Student: The binder covers a surface running from a charged loop, past aromatic residues and histidines, to a methionine-bearing strand. The target is damage-inducible protein DinB from a Gemmatimonadota bacterium.

Target sequence: MSLSAHLIAQLDAELDASKRVIERIPESMYAWQPHDKSFKALDLATHVANLISWGAMILTTEDLDFASEEMQNWKPPTADTAGEVLQLLEQNGAQVRGILGSMSDEDLETSWTMRMGEQIYSSDPRHFAFARWVLAHQAHHRGQLTVYLRLRDVPVPGIFGPSADETEM

Starting 86-residue minibinder: SITLEEAIEEAKEVIREVAEENPDLKELADEAISAAEIFQKDDVFDNREPLQESLRKILKKMRKDGIDSKKINVLSELLMDLVFLQ

This is the structural model for those sequences.
Amino acid sequence: MSLSAHLIAQLDAELDASKRVIERIPESMYAWQPHDKSFKALDLATHVANLISWGAMILTTEDLDFASEEMQNWKPPTADTAGEVLQLLEQNGAQVRGILGSMSDEDLETSWTMRMGEQIYSSDPRHFAFARWVLAHQAHHRGQLTVYLRLRDVPVPGIFGPSADETEM
Amino acid sequence: SITLEEAIEEAKEVIREVAEENPDLKELADEAISAAEIFQKDDVFDNREPLQESLRKILKKMRKDGIDSKKINVLSELLMDLVFLQ
């Protein structure tokens, strides 16, 4: 199995998992946060969807310079509803899947660099950077979001096995 | 590694130095220090964006004026820490 086929299979599983969690968010939760230092629920869901779009950048550039004018002016996208977040997730997923499908193992083994000006934060093969900064990162925040659901008495889907609310995945 | 509080204090020190050396940046520097102090007093989610925006404004002017890249990097790093704060 090529690196791209492997990453597409993982991406598709992650997109499905995140879709199932995000679609549970009722309108009453959008502005709710468990602590005043925490994301509000809709903002956290938007962050999950937006992290998928970082995949396009990792896969199509050689580096990300946080000191660049582009990054210094960058703001997270916003959404007004869970439905809009799901559209963002789907759109970002389709874009990234398309890019992955065009990439060779050599493309994915090429180093991708995270830096602040001349200061290198990391330099890793694209496949590793994608798995870490896209797949694992959005899953981390999806995990946070399932706790938000539980705290608001919203049924939690079964993702890596049954949940207390759902025995079928 | 340093705490977010230590990073904000470092940025404030750089901002004061920049304002002292570059009088045309004084108003943007005062705005950024004020937003930083508000956030230090009450570091809730909603107070992040005003500090982020004040940093964007002064950074844009600092880049245009050719301010030393080390000073730009201190503020740029804090801005990105705040944008990606968990």
């Amino acid at each position: 199995m090529s690196l791209s086929a492997h990453l597409i299979a993982q991406l598709d599983a992650e997109l499905d998992a995140s879709k199932r969690v995000i679609e549970r968010i009722p309108e009453s939760m959008y502005a709710w946060q468990p602590h005043d230092k925490s994301f509000k629920a809709l903002d956290l869901a938007t962050h999950v969807a937006n992290l998928i779009s970082w995949g396009a950048m990792i896969l199509t550039t050689e580096d990300l310079d946080f000191a660049s004018e582009e990054m210094q002016n960058w703001k997270p996208p916003t959404a007004d509803t869970a439905g809009e977040v799901l559209q963002l997730l789907e759109q970002n997923g389709a874009q990234v899947r398309g890019i992955l499908g065009s990439m060779s193992d050599e493309d994915l083994e090429t180093s991708w660099t995270m830096r602040m000006g001349e200061q290198i934060y990391s330099s890793d093969p694209r496949h590793f950077a994608f798995a870490r900064w896209v797949l694992a990162h959005q899953a981390h925040h999806r995990g946070q979001l399932t706790v938000y659901l539980r705290l608001r008495d919203v049924p939690v889907p079964g993702i890596f096995g049954p949940s207390a609310d759902e025995t079928e995945m | 590694s340093i705490t977010l509080e230590e990073a904000i204090e470092e940025a404030k020190e750089v901002i004061r130095e920049v304002a002292e050396e570059n009088p045309d940046l004084k108003e943007l520097a005062d705005e950024a220090i004020s937003a930083a102090e508000i956030f230090q007093k009450d570091d809730v989610f909603d107070n992040r964006e005003p500090l982020q925006e004040s940093l964007r404004k002064i950074l844009k002017k600092m880049r245009k004026d050719g301010i030393d890249s080390k000073k730009i990097n201190v503020l740029s790093e804090l801005l990105m820490d705040l944008v990606f704060l968990q």

Tutor: The structures and binding effects alike are computed from models rather than measured.

Student: In the binder, take glutamate 53 to glutamine and glutamate 77 to phenylalanine. Glu53 forms a salt bridge with target Lys75, and Glu77 rests against target Met116. Does this variant gain or lose affinity?

Tutor: It loses predicted affinity, so the starting design stays. Gln53 only grazes the lysine, while Phe77 still meets the methionine. The lost charge pair may be responsible, but the mutations aren't separated.

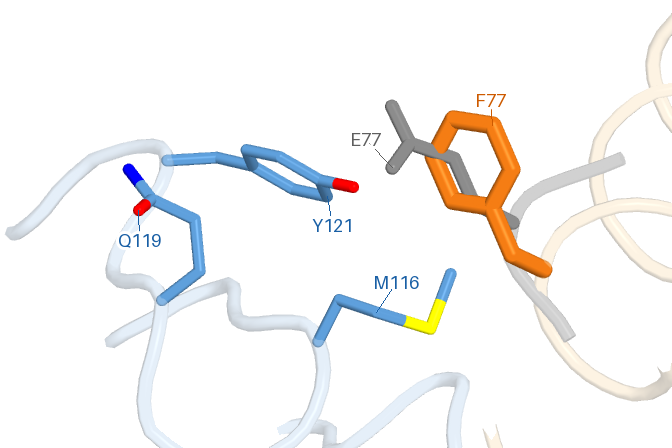
Glutamate 77 to phenylalanine, with the old side chain gray, the new one orange, and target Met116, Gln119 and Tyr121 blue. Throughout, dashed lines are the polar contacts of just the one model drawn; the discussion ignores those that don't recur across predictions.

Student: Do valine 44 to arginine and phenylalanine 45 to tyrosine damage binding? Val44 touches target Asp36. Phe45 bonds to that aspartate backbone to backbone and lies against target Ser38, Phe39 and Asp43.

Tutor: They don't; predicted binding improves, and both carry forward. Arg44 adds a salt bridge to target Asp36. Tyr45 keeps the old contacts, reaches target Lys40 and hydrogen bonds to target Asp43. Each gives a carboxylate a partner, so either could help.

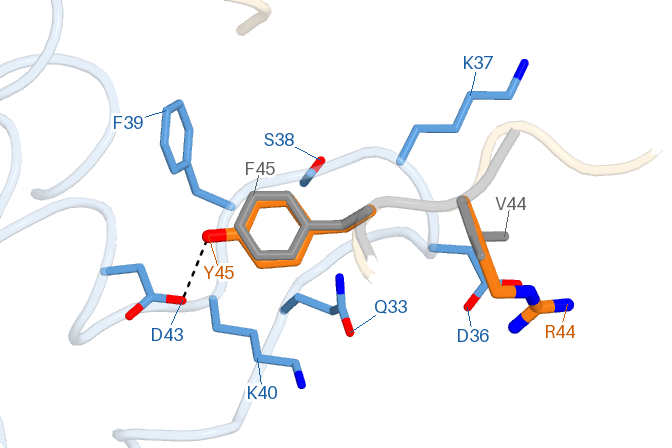
Valine 44 to arginine and phenylalanine 45 to tyrosine, beside target Asp36, Phe39 and Asp43.

Student: Binder Asp43 forms a salt bridge with target Lys37, and Glu77 touches target Met116. Does aspartate 43 to leucine, with glutamate 77 to asparagine, outperform the best design so far?

Tutor: No, it is predicted to underperform. Leu43 hardly reaches the lysine, while Asn77 keeps the methionine contact. Losing the salt bridge is a plausible cause, though either mutation could contribute.

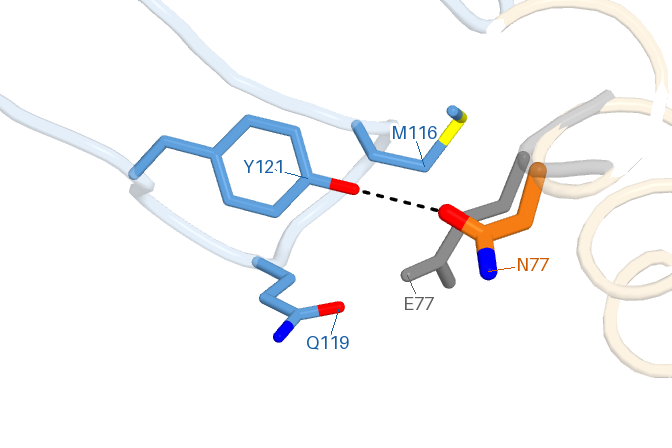
Glutamate 77 to asparagine, near target Met116, Gln119 and Tyr121.

Student: Is binding preserved with glutamine 86 to aspartate? Gln86 hydrogen bonds to target His140 and Gln144 and leans on target His140 and His141.

Tutor: Preserved and improved in the prediction, so Asp86 is kept. It retains the hydrogen bonds without the packing. A short, negative side chain may suit these hydrogen bond donors better.

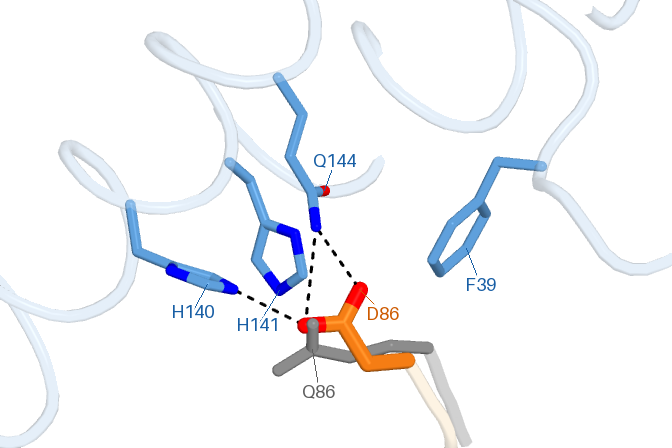
Glutamine 86 to aspartate, near target His140, His141 and Gln144.

Student: Binder Arg44 pairs its charge with target Asp36. Does arginine 44 to leucine gain or lose affinity?

Tutor: It loses a great deal of predicted affinity. Leu44 still touches the aspartate but cannot form a salt bridge, suggesting that charge matters here. Binder Leu59 and Arg63 also lose contacts.

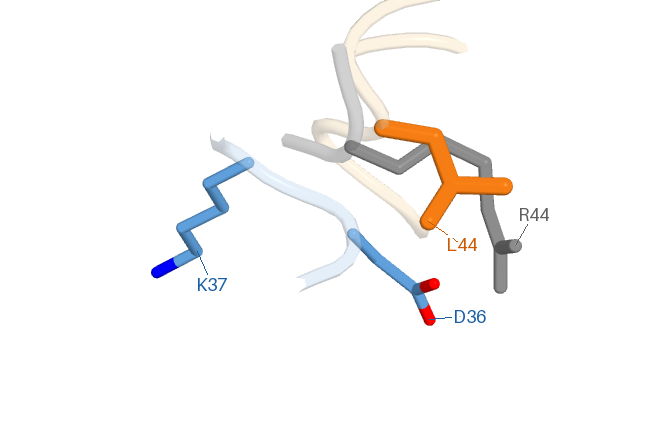
Arginine 44 to leucine, beside target Asp36 and Lys37.

Student: Do tyrosine 45 to leucine and arginine 48 to tyrosine harm binding? Tyr45 lies along target Ser38 to Lys40 and bonds to target Asp43; Arg48 bonds to the backbone of target Lys37.

Tutor: They do; modelled binding suffers badly. Leu45 keeps only its backbone bond and contact with target Phe39, and Tyr48 finds no lasting partner. Both losses probably loosen the hold on this loop.

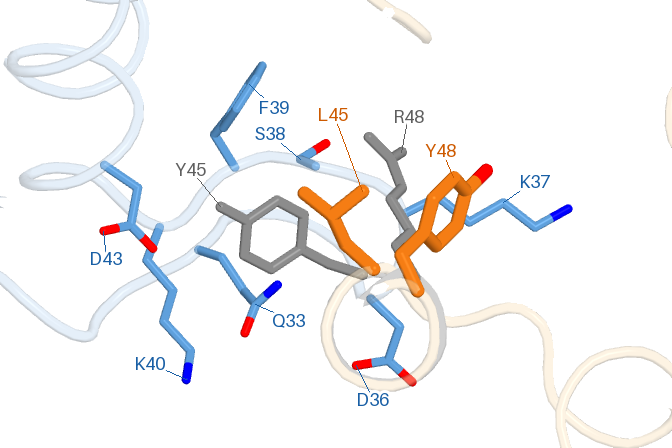
Tyrosine 45 to leucine and arginine 48 to tyrosine, near target Lys37, Phe39 and Asp43.

Student: Next to binder Tyr45 and its loop contacts, Asp46 forms a salt bridge with target Lys40. Does tyrosine 45 to tryptophan, with aspartate 46 to glutamate, beat the best design so far?

Tutor: No, it is expected to bind less well. Glu46 keeps its salt bridge, but Trp45 loses target Lys40 and Asp43, and binder Arg44 loses its charge pair. The larger ring may fit poorly.

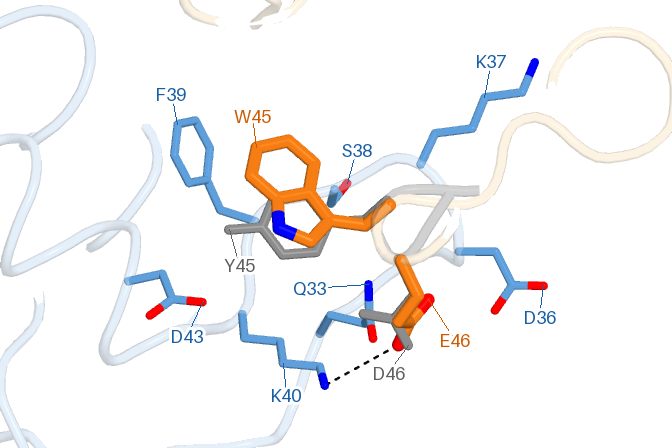
Tyrosine 45 to tryptophan and aspartate 46 to glutamate, near target Lys40 and Asp43.

Student: Is binding preserved with tyrosine 45 to threonine alone, replacing the ring that contacts target Phe39 and Asp43?

Tutor: No, predicted binding is reduced. Thr45 hydrogen bonds to the backbone of target Asp36, Lys37 and Ser38, but gives up the ring's packing and the bond to target Asp43. A hydroxyl apparently isn't enough without tyrosine's reach and surface.

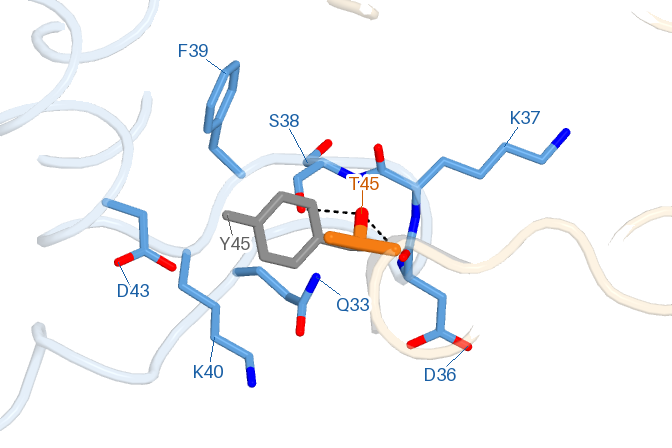
Tyrosine 45 to threonine, beside target Asp36, Lys37 and Ser38.

Student: Binder Tyr45 bonds to target Asp43, and Asp86 to target His140 and Gln144. Does tyrosine 45 to leucine, with aspartate 86 to glutamine, gain or lose affinity?

Tutor: Predicted affinity falls steeply. Leu45 holds only its backbone bond, and Gln86 merely brushes the target. Two anchors seem to weaken together, though their shares are unknown.

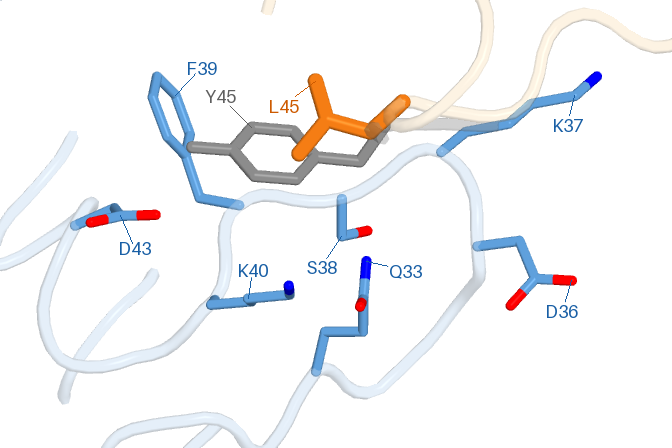
Tyrosine 45 to leucine, near target Asp36, Phe39 and Asp43.

Student: Do arginine 44 to glutamine and leucine 79 to glutamine damage binding? Arg44 pairs with target Asp36, and Leu79 sits against target Gln72.

Tutor: They do, severely, in the prediction. Gln44 touches the aspartate without a salt bridge, and Gln79 makes only glancing contact. This fits a need for positive charge at 44, though lost packing at 79 may add to the cost.

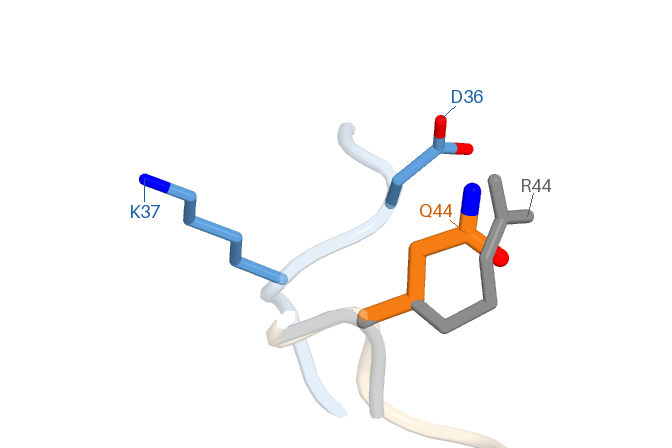
Arginine 44 to glutamine, beside target Asp36 and Lys37.

Student: Binder Tyr45 covers the charged loop, and Met80 nestles against target Phe66 and Met71. Does tyrosine 45 to valine, with methionine 80 to glutamine, outperform the best design so far?

Tutor: No, its computed binding is weaker. Val45 touches target Lys37 and Ser38 but misses target Asp43. Gln80 keeps the phenylalanine contact and bonds to the methionine's backbone. The missing tyrosine could explain this, as could a polar amide among nonpolar neighbors.

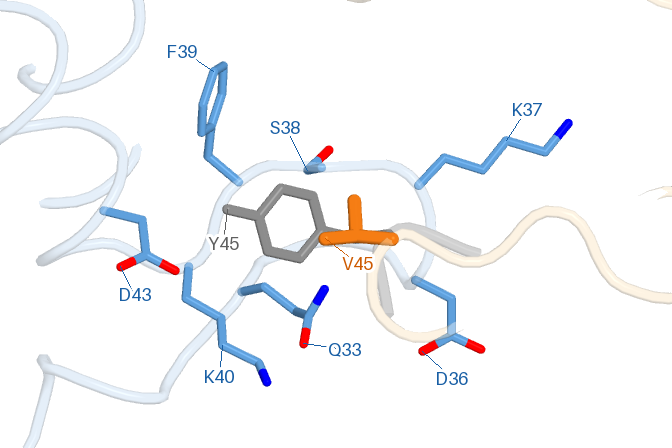
Tyrosine 45 to valine, near target Lys37, Ser38 and Asp43.

Student: Is binding preserved with arginine 63 to asparagine and valine 83 to leucine? Arg63 touches target Glu69 and bonds to target Gln72 and the backbone of target Ala67. Val83 meets target Trp74.

Tutor: Preserved and improved, the models predict, and both carry forward. Asn63 keeps those contacts except the alanine bond. Leu83 spans target Trp74 and Pro76, and binder Phe84 gains target His47. Fuller nonpolar packing is a likely reason, but neither mutation can be credited alone.

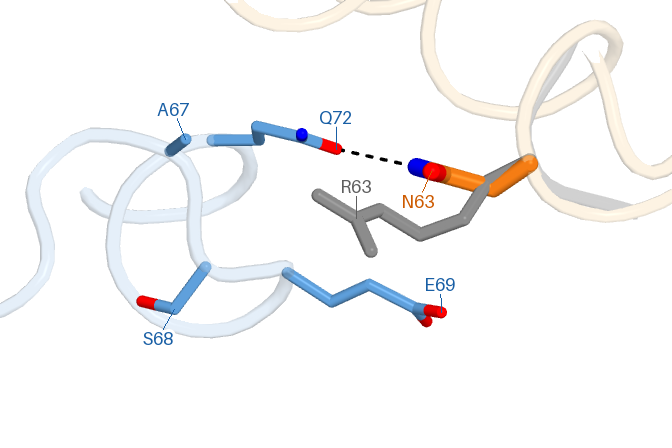
Arginine 63 to asparagine, near target Ala67, Glu69 and Gln72.

Student: Binder Asn73 rests on target Met116. Does asparagine 73 to isoleucine gain or lose affinity?

Tutor: Neither; predicted affinity is about the same, and Asn73 stays. Ile73 just skims target Ala67, Met116 and Gly117, suggesting that this position contributes little.

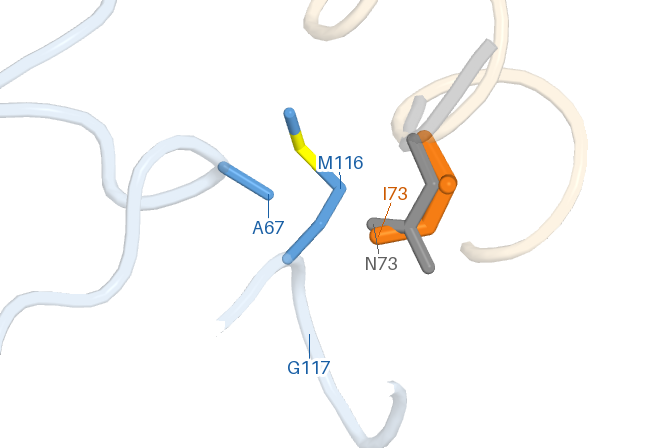
Asparagine 73 to isoleucine, near target Ala67, Met116 and Gly117.

Student: Do leucine 25 to phenylalanine and asparagine 47 to arginine hurt binding? Neither original residue has a consistent target contact.

Tutor: They do; predicted binding suffers. Neither replacement engages the target, so the contacts don't explain the result.

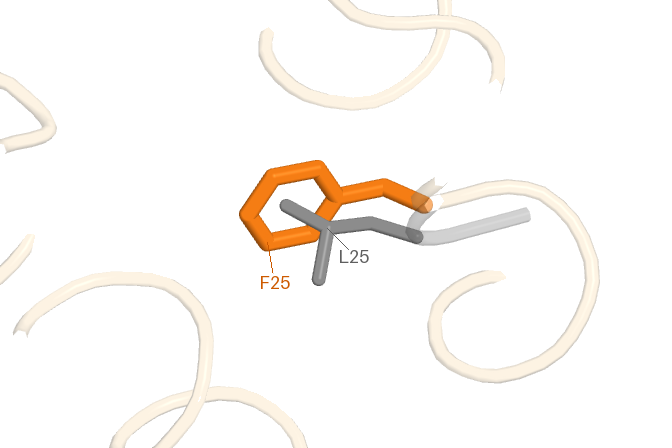
Leucine 25 to phenylalanine, with no target residue close enough to draw.

Student: Binder Leu79 presses on target Gln72, while Leu85 scarcely reaches target Phe39. Does leucine 79 to alanine, with leucine 85 to tyrosine, outperform the best design so far?

Tutor: No, it underperforms in the prediction. Ala79 loses contact, Tyr85 remains marginal, and binder Arg56 and Ser76 lose hydrogen bonds to target Gln72. Leucine's bulk at 79 may help position that glutamine.

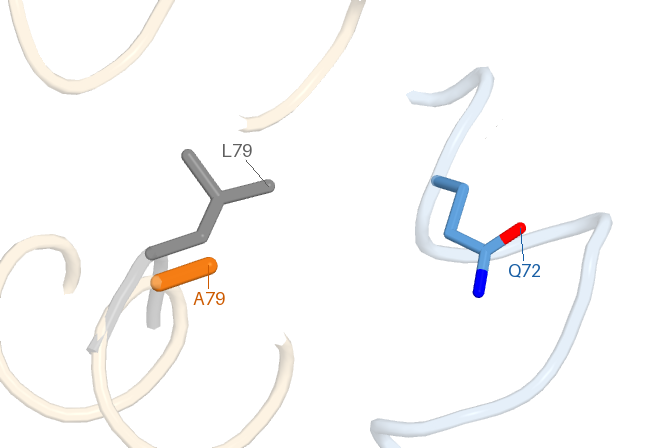
Leucine 79 to alanine, beside target Gln72.

Student: Which design is best overall?

Tutor: The one carrying Arg44, Tyr45, Asn63, Leu83 and Asp86. It is predicted to bind far better than the start, with a confidently modelled interface.

Its sequence: SITLEEAIEEAKEVIREVAEENPDLKELADEAISAAEIFQKDDRYDNREPLQESLRKILKKMNKDGIDSKKINVLSELLMDLLFLD

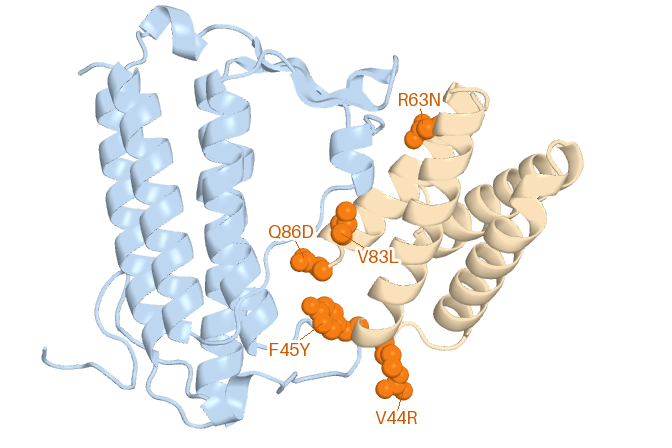
The final complex, with the target pale blue, the binder pale orange and side chains that differ from the start as orange spheres.

Student: What does this target want from a binder?

Tutor: Around the charged loop, the predictions favor arginine at 44 for target Asp36 and tyrosine at 45 to cover the loop and reach target Asp43. They also favor aspartate at 86 near target His140. Less certainly, they support acidic residues at 43 and 53, facing target Lys37 and Lys75.

Elsewhere, the favored design packs with nonpolar side chains: Leu79 on target Gln72, Met80 on target Phe66 and Met71, Leu83 on target Trp74 and Pro76, and Phe84 on target His47 and Trp54. None of these is varied alone. The predictions argue most clearly against removing the charge at 44 or replacing the tyrosine at 45, and more tentatively against making 79 small or polar.